The target is a DUF924 domain-containing protein from Pseudomonadota.

Target sequence: MAAYEDARADKMEQWKQQPESALALAILFDQFPRNMFRGSPRSFESDGLARDVAAQALDHDFDRQLSPEQRQFFYLPFMHSENLNDQKRCVDLYEKLGDEFASDFARQHHDIIERFGRFPHRNQVLGRDTTLEEAEFLKDHAGF

Starting minibinder sequence: RDRRRRMRRWLRWERLAAAFFLQAIEKLARSSGGGDDSRIRSLFELYDEWRREVDDLERELEKQ

Predicted structure:
């Protein structure tokens, strides 16, 4: 836990400078909270930091130095964004990767943000009121 | 029914994430020549905690 809080406090900035350490940092911000803080708003608290690491890594083409499986974890932070431009970037990245299952998953996330501007599945955890349209959507879309 | 499939898919992704995280901290430990032992140890402890949580969830899923 201490290492996670150190990373959030910018104490691991050197990790952004190389492909594998940048990947580890992106995974730490994007994946670790979703596992350890499941059912809490803390699940999403480092999403912005994950996107910042991933964006910087892509600016330096770090993903091209990693395996296709590893690349997916650089792209996941954009898939988890409630920003439509991030979602468009995510779809492009996964389509270029050439994994049809992952590309379809990315398009599904994009379409939700395009339609609602947010992920309705997060409303309860985040204390957000669910609209009638979102409630209807959730009847057939319990989650990913 | 569908929740079990989604949970199994989620756990598969979590195992991959943890494995790539471990791979990266192992490489950093070798590169630093055993320096900054405290931070490296803290990262391995974080990985162990993460891995145990994934294993526990998988055991619960397999019992269902």
């Amino acid at each position: 836990m201490a290492a996670y809080e150190d990373a959030r406090a910018d104490k691991m900035e050197q990790w952004k400078q190389q492909p594998e350490s940048a990947l580890a940092l992106a995974i730490l911000f994007d994946q670790f909270p979703r596992n350890m803080f499941r059912g809490s708003p803390r699940s999403f608290e480092s999403d912005g930091l994950a996107r910042d690491v991933a964006a910087q890594a892509l600016d330096h083409d770090f993903d091209r130095q990693l395996s296709p499986e590893q690349r997916q974890f650089f792209y996941l932070p954009f898939m988890h964004s409630e920003n439509l431009n991030d979602q468009k970037r995510c779809v492009d990245l996964y389509e270029k990767l050439g994994d049809e299952f992952a590309s379809d998953f990315a398009r599904q996330h994009h379409d939700i943000i395009e339609r609602f501007g947010r992920f309705p599945h997060r409303n309860q955890v985040l204390g957000r009121d669910t609209t009638l349209e979102e409630a209807e959507f959730l009847k057939d879309h319990a989650g990913f | 029914r569908d929740r079990r499939r989604r949970m199994r898919r989620w756990l598969r992704w979590e195992r991959l994430a943890a494995a790539f995280f471990l791979q990266a901290i192992e490489k950093l430990a070798r590169s630093s020549g055993g320096g900054d032992d405290s931070r490296i140890r803290s990262l391995f402890e974080l990985y162990d905690e993460w891995r145990r949580e994934v294993d526990d969830l998988e055991r619960e899923l397999e019992k269902q």

Nothing here is measured: all structures and effects on binding are a model's predictions.

## Variant 1: W10F/E53N

Problem: What happens when W10F shrinks an aromatic ring on the binder's first helix and E53N removes a charge from its second?

Solution: Computed binding goes up, and this becomes the working design. Binder W10 lay against target N35, whereas F10 also reaches R34 and R38. Binder N53 still meets target N35 and M36, and its amide adds hydrogen bonding to N35, backbone included. Either substitution could supply the gain.

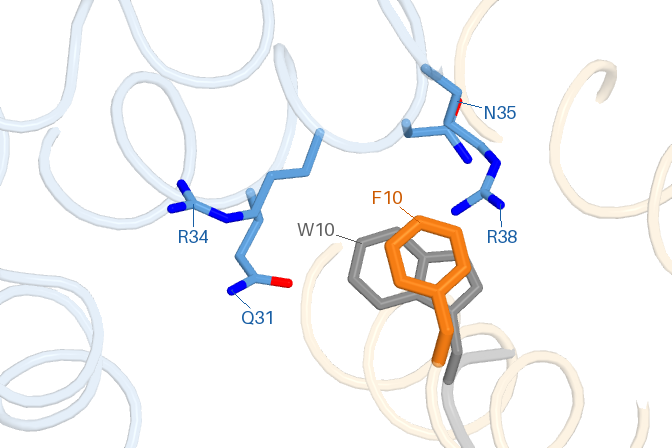
W10F is shown with the old side chain gray, the new one orange, and target Q31, R34, N35 and R38 blue. Throughout, dashed lines are the polar contacts of just the one model drawn; the text counts only contacts that most of the models share.

## Variant 2: M7Y/L46M

Problem: M7Y puts a ring on the first helix, and L46M an unbranched chain on the second. How does the design respond?

Solution: The pair is predicted to be damaging and is dropped. Binder Y7 loses methionine's contact with target R38. Binder M46 keeps target Y4 and F32 but exchanges A3 and L28 for M1, suggesting that leucine fits this hydrophobic patch better, though its effect is not isolated.

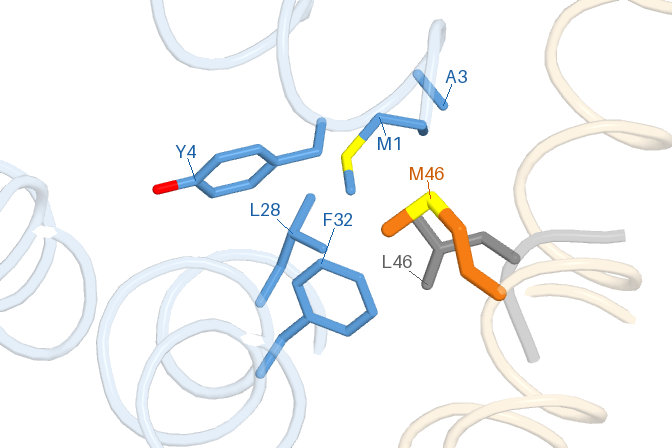
L46M is shown among target M1, A3, Y4, L28 and F32.

## Variant 3: F20M/Q23I

Problem: On the first helix, F20M removes a ring and Q23I an amide. Which way does the prediction move?

Solution: Computed binding goes down, so the working design stands. Binder M20 retains target E69, Q70 and F73, while I23 grazes Q70 and no longer E20. Nearby, binder F21 loses target L28, and binder I25 loses target W15. The helix may sit less well, through either substitution.

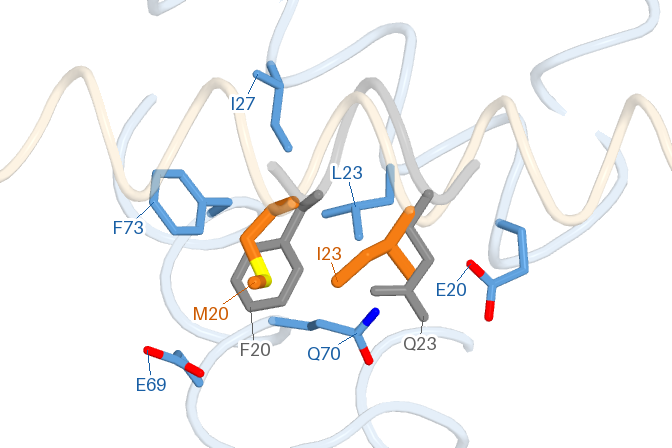
F20M/Q23I appears with target E20, E69, Q70 and F73.

## Variant 4: L16F/N53Y

Problem: What follows from adding an aromatic ring to each helix with L16F/N53Y?

Solution: Computed binding falls sharply, and neither substitution is kept. Binder L16 had rested against target E69 and F73, and binder N53 against target N35 and M36. The model cannot place this variant reliably, so crowding by the larger rings is only a guess.

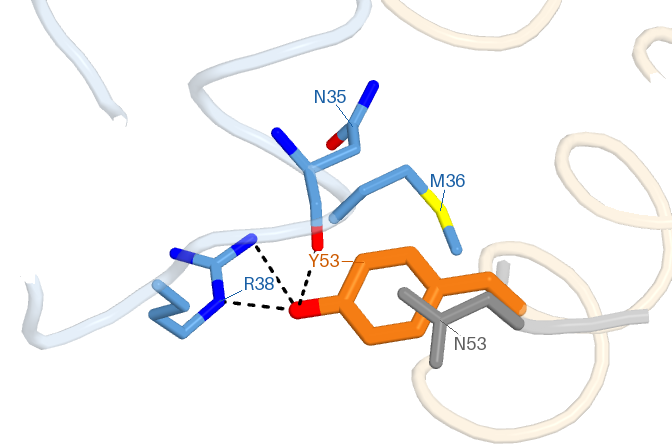
N53Y is drawn beside target N35, M36 and R38.

## Variant 5: R6Y/W13Y

Problem: Suppose tyrosine replaces both an arginine and a tryptophan on the first helix. What does R6Y/W13Y do?

Solution: It is predicted to be damaging and is set aside. Binder R6 lay along target A142, G143 and F144, but Y6 only brushes G143. Binder Y13 loses target L76 and has little hold on Q72 and F73. A stiff ring may follow the target's terminal loop less well than flexible arginine, although both positions lose contact.

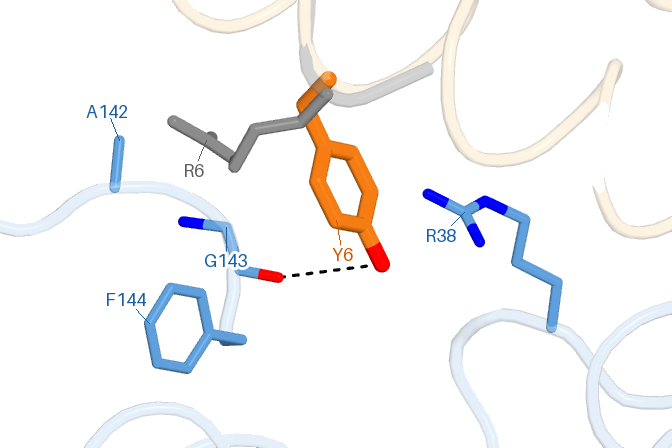
R6Y is shown with target R38, A142, G143 and F144.

## Variant 6: R6H/R9E/L43E

Problem: R6H/R9E/L43E shifts both helices toward negative charge. What should we expect?

Solution: A large drop in computed binding rules the variant out. Binder H6 merely grazes target G143, and binder E9 lets go of target F105 and F144. Binder E43 keeps target A3 and W15 but loses M12. A carboxylate in those nonpolar surroundings is plausibly costly, as is the weakened loop contact, but their shares cannot be separated.

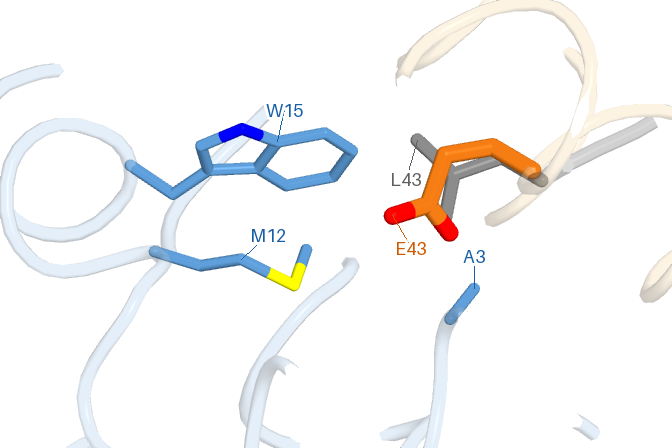
L43E appears beside target A3, M12 and W15.

## Variant 7: E14Q/V54I

Problem: E14Q turns an acid into an amide on the first helix, and V54I adds a carbon on the second. Do such small changes matter?

Solution: They are predicted to be advantageous, and both join the working design. Binder E14 only skimmed target Q31 and N35. Q14 rests against N35 and hydrogen-bonds to Q31, including its backbone. An amide can donate hydrogen bonds where a carboxylate cannot, a likely explanation, though untested alone. Binder I54, like valine, hardly reaches target N35.

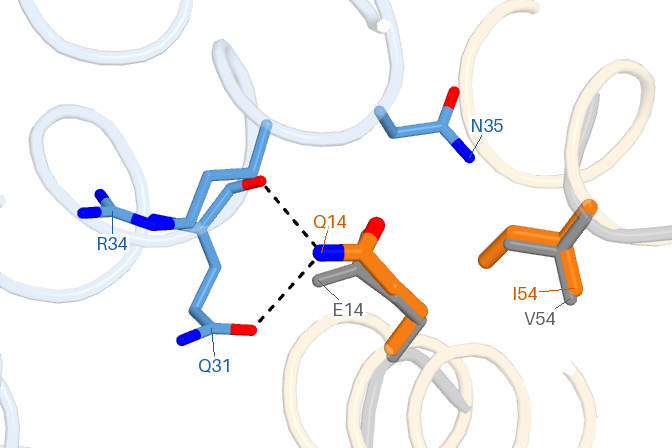
E14Q/V54I is shown with target Q31, R34 and N35.

## Variant 8: R6S/N53P

Problem: How does the design fare with R6S/N53P, a short serine in the first helix and a proline in the second?

Solution: Computed binding goes down steeply, and the pair is discarded. Binder S6 loses arginine's contacts with target A142, G143 and F144, and binder R9 leaves target F105 and F144. Binder P53 touches target M36, which by now is also N53's only partner. Proline lacks a backbone NH, however, and may disturb the helix.

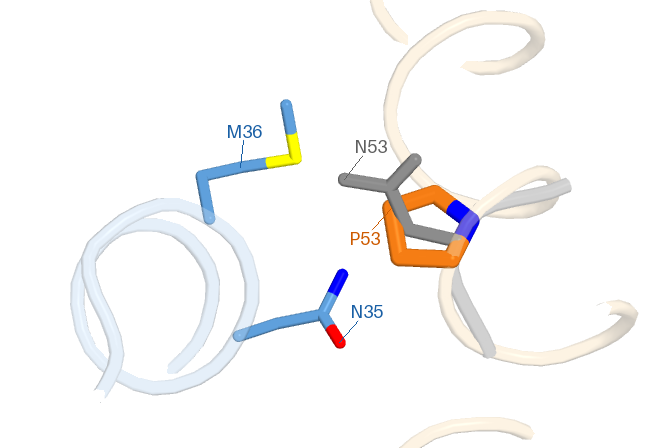
N53P is drawn next to target N35 and M36.

## Variant 9: R1M/W13E/S31Q

Problem: R1M/W13E/S31Q alters the binder's first residue, swaps a large ring for an acid, and lengthens a side chain late in the first helix. What is the net effect?

Solution: Computed binding rises, and all three are carried forward. Binder E13 keeps tryptophan's contacts with target F73 and L76, gives up Q72, and hydrogen-bonds to target Q31. Its carbon stem and polar tip seem suited to this mixed surface. Binder M1 stays off the target and binder Q31 just brushes target Q18, so E13 is the likeliest contributor, without proof.

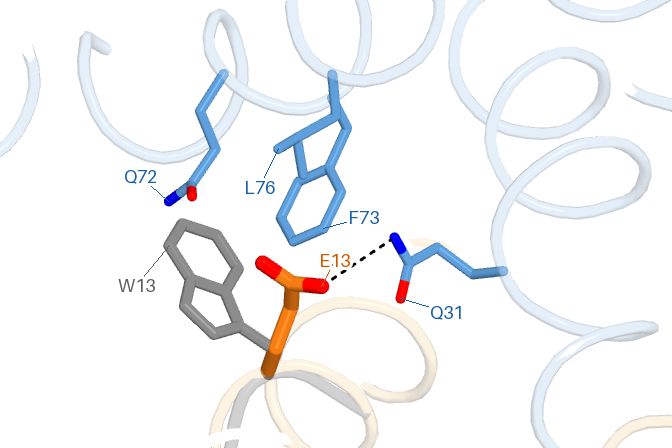
W13E is shown among target Q31, Q72, F73 and L76.

## Variant 10: L16A/E58Q

Problem: What comes of trimming a first-helix leucine and neutralizing a second-helix acid with L16A/E58Q?

Solution: The pair is predicted to be tolerated, with no clear gain, so it is not adopted. Binder A16 still touches target F73, and binder position 58 stays clear of the target either way. Leucine's extra bulk appears dispensable here.

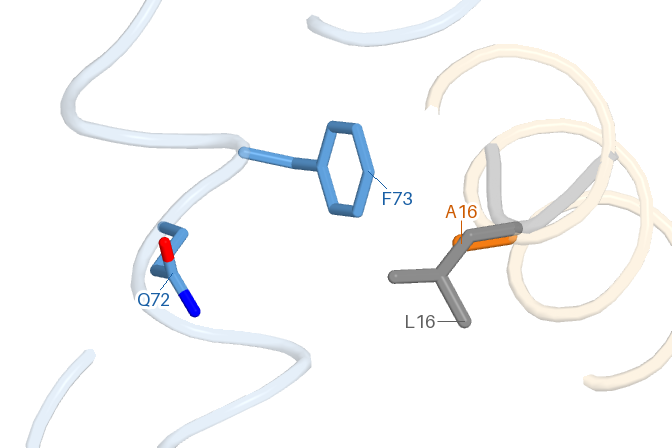
L16A appears with target Q72 and F73.

## Variant 11: R9M/F10L/F20Y

Problem: Along the first helix, R9M/F10L/F20Y removes a charge, removes a ring and adds a hydroxyl. Where does the balance fall?

Solution: Computed binding declines, leaving the working design unchanged. Binder Y20 gains a hydrogen bond to target E69, but binder M9 trades target F105 and F144 for F101. Binder L10 only grazes target R38, where F10 covered R34, N35 and R38. Losing that broad ring may outweigh the new bond.

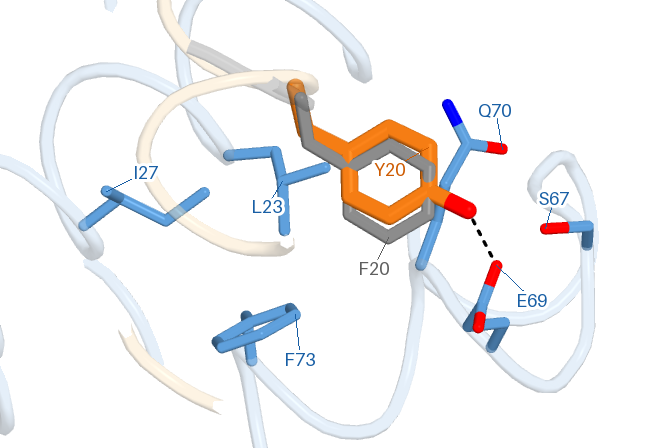
F20Y is drawn with target L23, I27, E69, Q70 and F73.

## Variant 12: L46F/L57E

Problem: Two second-helix leucines become an aromatic and an acid in L46F/L57E. What does the model make of them?

Solution: It predicts damage, and both leucines stay. Binder E57 turns faint contacts into a hydrogen bond with target N35 and a salt bridge with R38. Yet binder F46 loses target Y4, and binder R39 leaves target K11 and M12. Perhaps the ring shifts the helix at a cost the polar gains cannot repay.

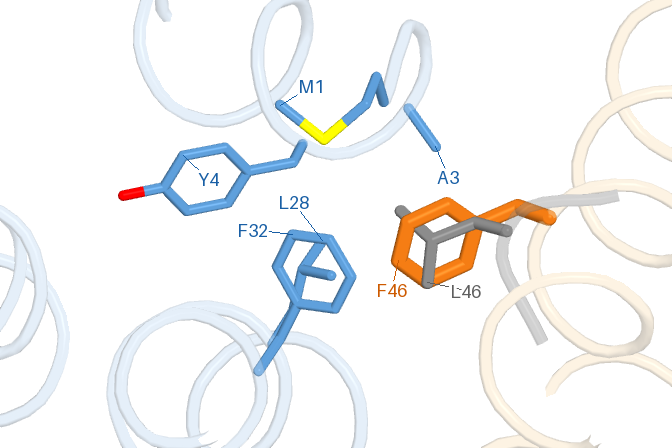
L46F is shown among target A3, Y4, L28 and F32.

## Variant 13: A17L/I40V/L46Y

Problem: A17L/I40V/L46Y enlarges a side chain on each helix while shortening position 40. What results?

Solution: The set is predicted to be severely damaging and is rejected. No dependable bound structure emerges, so new contacts cannot explain it. Binder A17 had sat against target Q31 and F73, binder L46 among target A3, Y4, L28 and F32, and binder I40 loosely by target W15. Overfilling either of the first two sites is plausible.

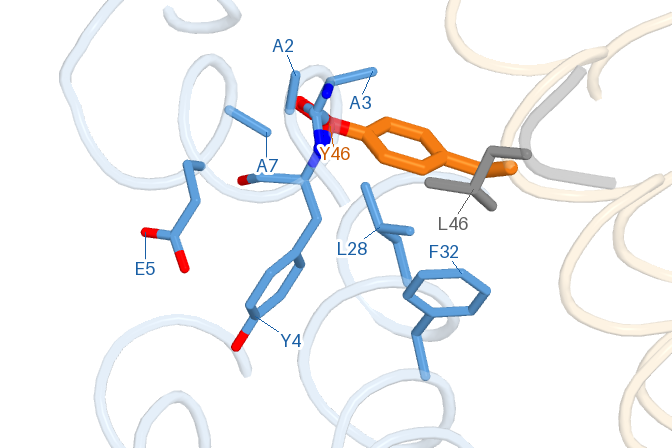
L46Y appears with target A3, Y4, A7, L28 and F32.

## Variant 14: L28V/R39P

Problem: What changes when L28V shortens a first-helix side chain and R39P puts proline early in the second helix?

Solution: Computed binding holds about level, and the working design is retained. Binder V28 keeps target W15 but loses S21. Binder P39 gives up target K11 and M12, including the hydrogen bond to K11's backbone. Those contacts seem to contribute little, and proline is generally easier to accommodate near a helix's start.

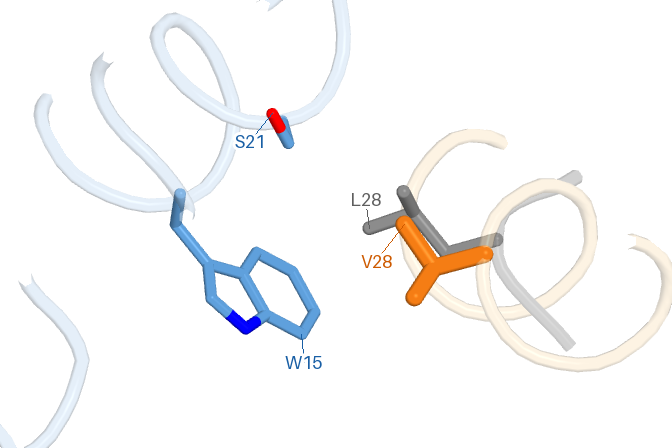
L28V is drawn beside target W15 and S21.

## Variant 15: R9Q/E13K

Problem: R9Q/E13K removes one charge on the first helix and reverses another. How does that play out?

Solution: The changes are predicted to be tolerated, though they are not taken up. Binder Q9 loses target F105 and the backbone hydrogen bond to F144. Binder K13 loses target Q31 but still lies against F73 and L76. Neither lost hydrogen bond looks essential, although a new contact between binder Q14 and target N35 may compensate.

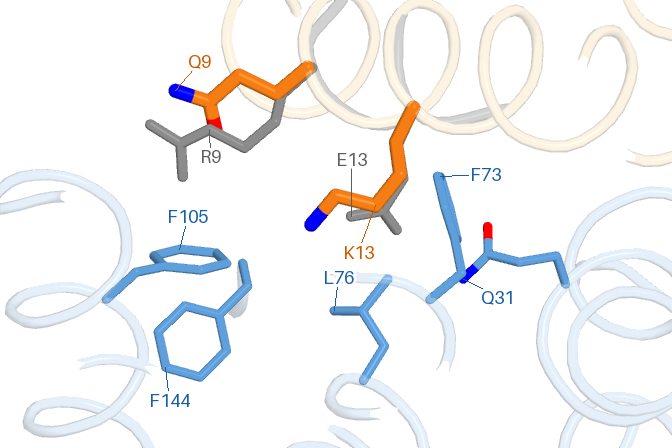
R9Q/E13K is shown with target Q31, F73, L76, F105 and F144.

## Variant 16: Q23L/I54L

Problem: Does placing a leucine on each helix, through Q23L/I54L, shift the prediction?

Solution: Computed binding is essentially unchanged, and so the working design stays. Binder L23 sheds faint contacts with target E20 and Q70, while binder L54 settles more firmly against target N35. Binder E13 loses its hydrogen bond to target Q31. These effects may be minor or may cancel.

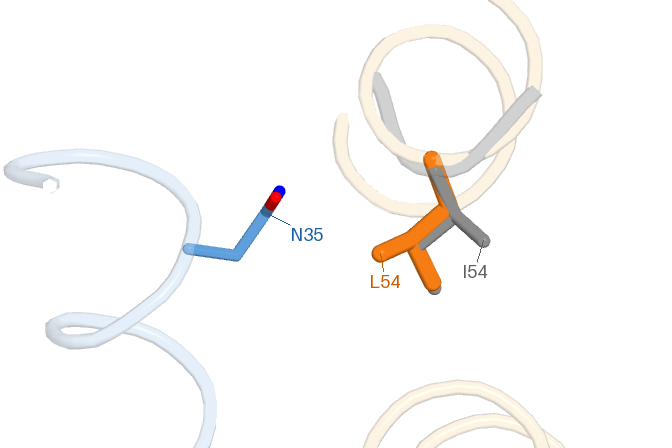
I54L appears next to target N35.

## Variant 17: A17F/R39Y

Problem: A17F/R39Y introduces rings midway along the first helix and early in the second. What is the effect?

Solution: Computed binding drops a long way, and neither ring is kept. Binder F17 adds target I27 and L76 to alanine's Q31 and F73, while binder Y39 moves from target K11 and M12 to W15. Meanwhile binder R6 loses target G143 and F144, and binder R9 loses target F105. Bulk at 17 may wedge the helix away, which would also fit the variant containing A17L.

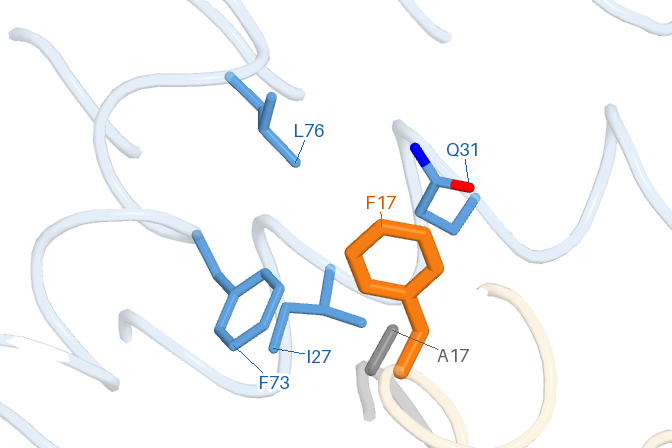
A17F is shown among target I27, Q31, F73 and L76.

## Variant 18: E13R/I25K/K27M

Problem: What happens when E13R/I25K/K27M redistributes charge along the first helix?

Solution: The combination is predicted to be damaging and is not kept. Binder R13 retains target Q31, F73 and L76 without the hydrogen bond. Binder K25 loses target W15, and binder M27 touches target E20 but cannot form lysine's salt bridge. Since a variant with lysine at 13 is tolerated, positions 25 and 27 are the stronger suspects.

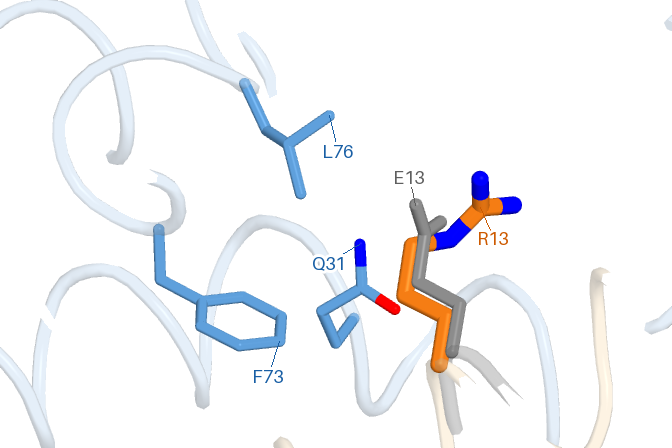
E13R is drawn with target Q31, F73 and L76.

## What the predictions favor

The best design is variant 9, which carries R1M/W10F/W13E/E14Q/S31Q/E53N/V54I. Its computed binding is far above that of the start, and its interface is modelled with confidence.

Final sequence: MDRRRRMRRFLREQRLAAAFFLQAIEKLARQSGGGDDSRIRSLFELYDEWRRNIDDLERELEKQ

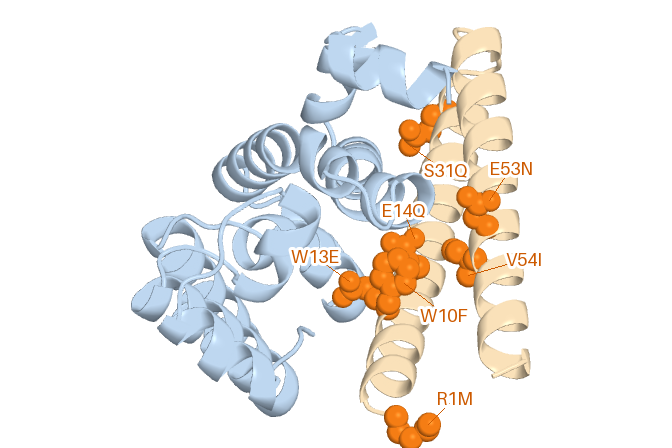
The whole final complex shows the target pale blue, the binder pale orange, and side chains that differ from the start as orange spheres.

The predictions favor a hydrophobic face spread over both helices, though substitutions always come in groups, so preferences at single positions are inferences. Binder F20 covers target E69, Q70 and F73, while binder I25, L28 and L43 gather around target W15. Binder F21 and W50, never varied, lie along the target helix running through I27 to N35. Leucine looks best at binder position 46, where variants with methionine, phenylalanine or tyrosine all lower computed binding, and position 17 seems to need a small side chain.

Around that face, the model favors an amide at binder position 14 for target Q31, and phenylalanine at 10 for target R34, N35 and R38. It also favors arginine at 6 along the target's terminal loop, lysine at 27 opposite target E20, and asparagine at 53 beside target M36. Position 13 appears to suit a flexible chain with a polar tip, either glutamate or lysine. Binder positions 9, 16, 28, 39 and 54 allow some variation.

The changes to avoid, on these predictions, are bulk at binder positions 17 and 46, charge at 25 and 43, proline or tyrosine at 53, and loss of R6.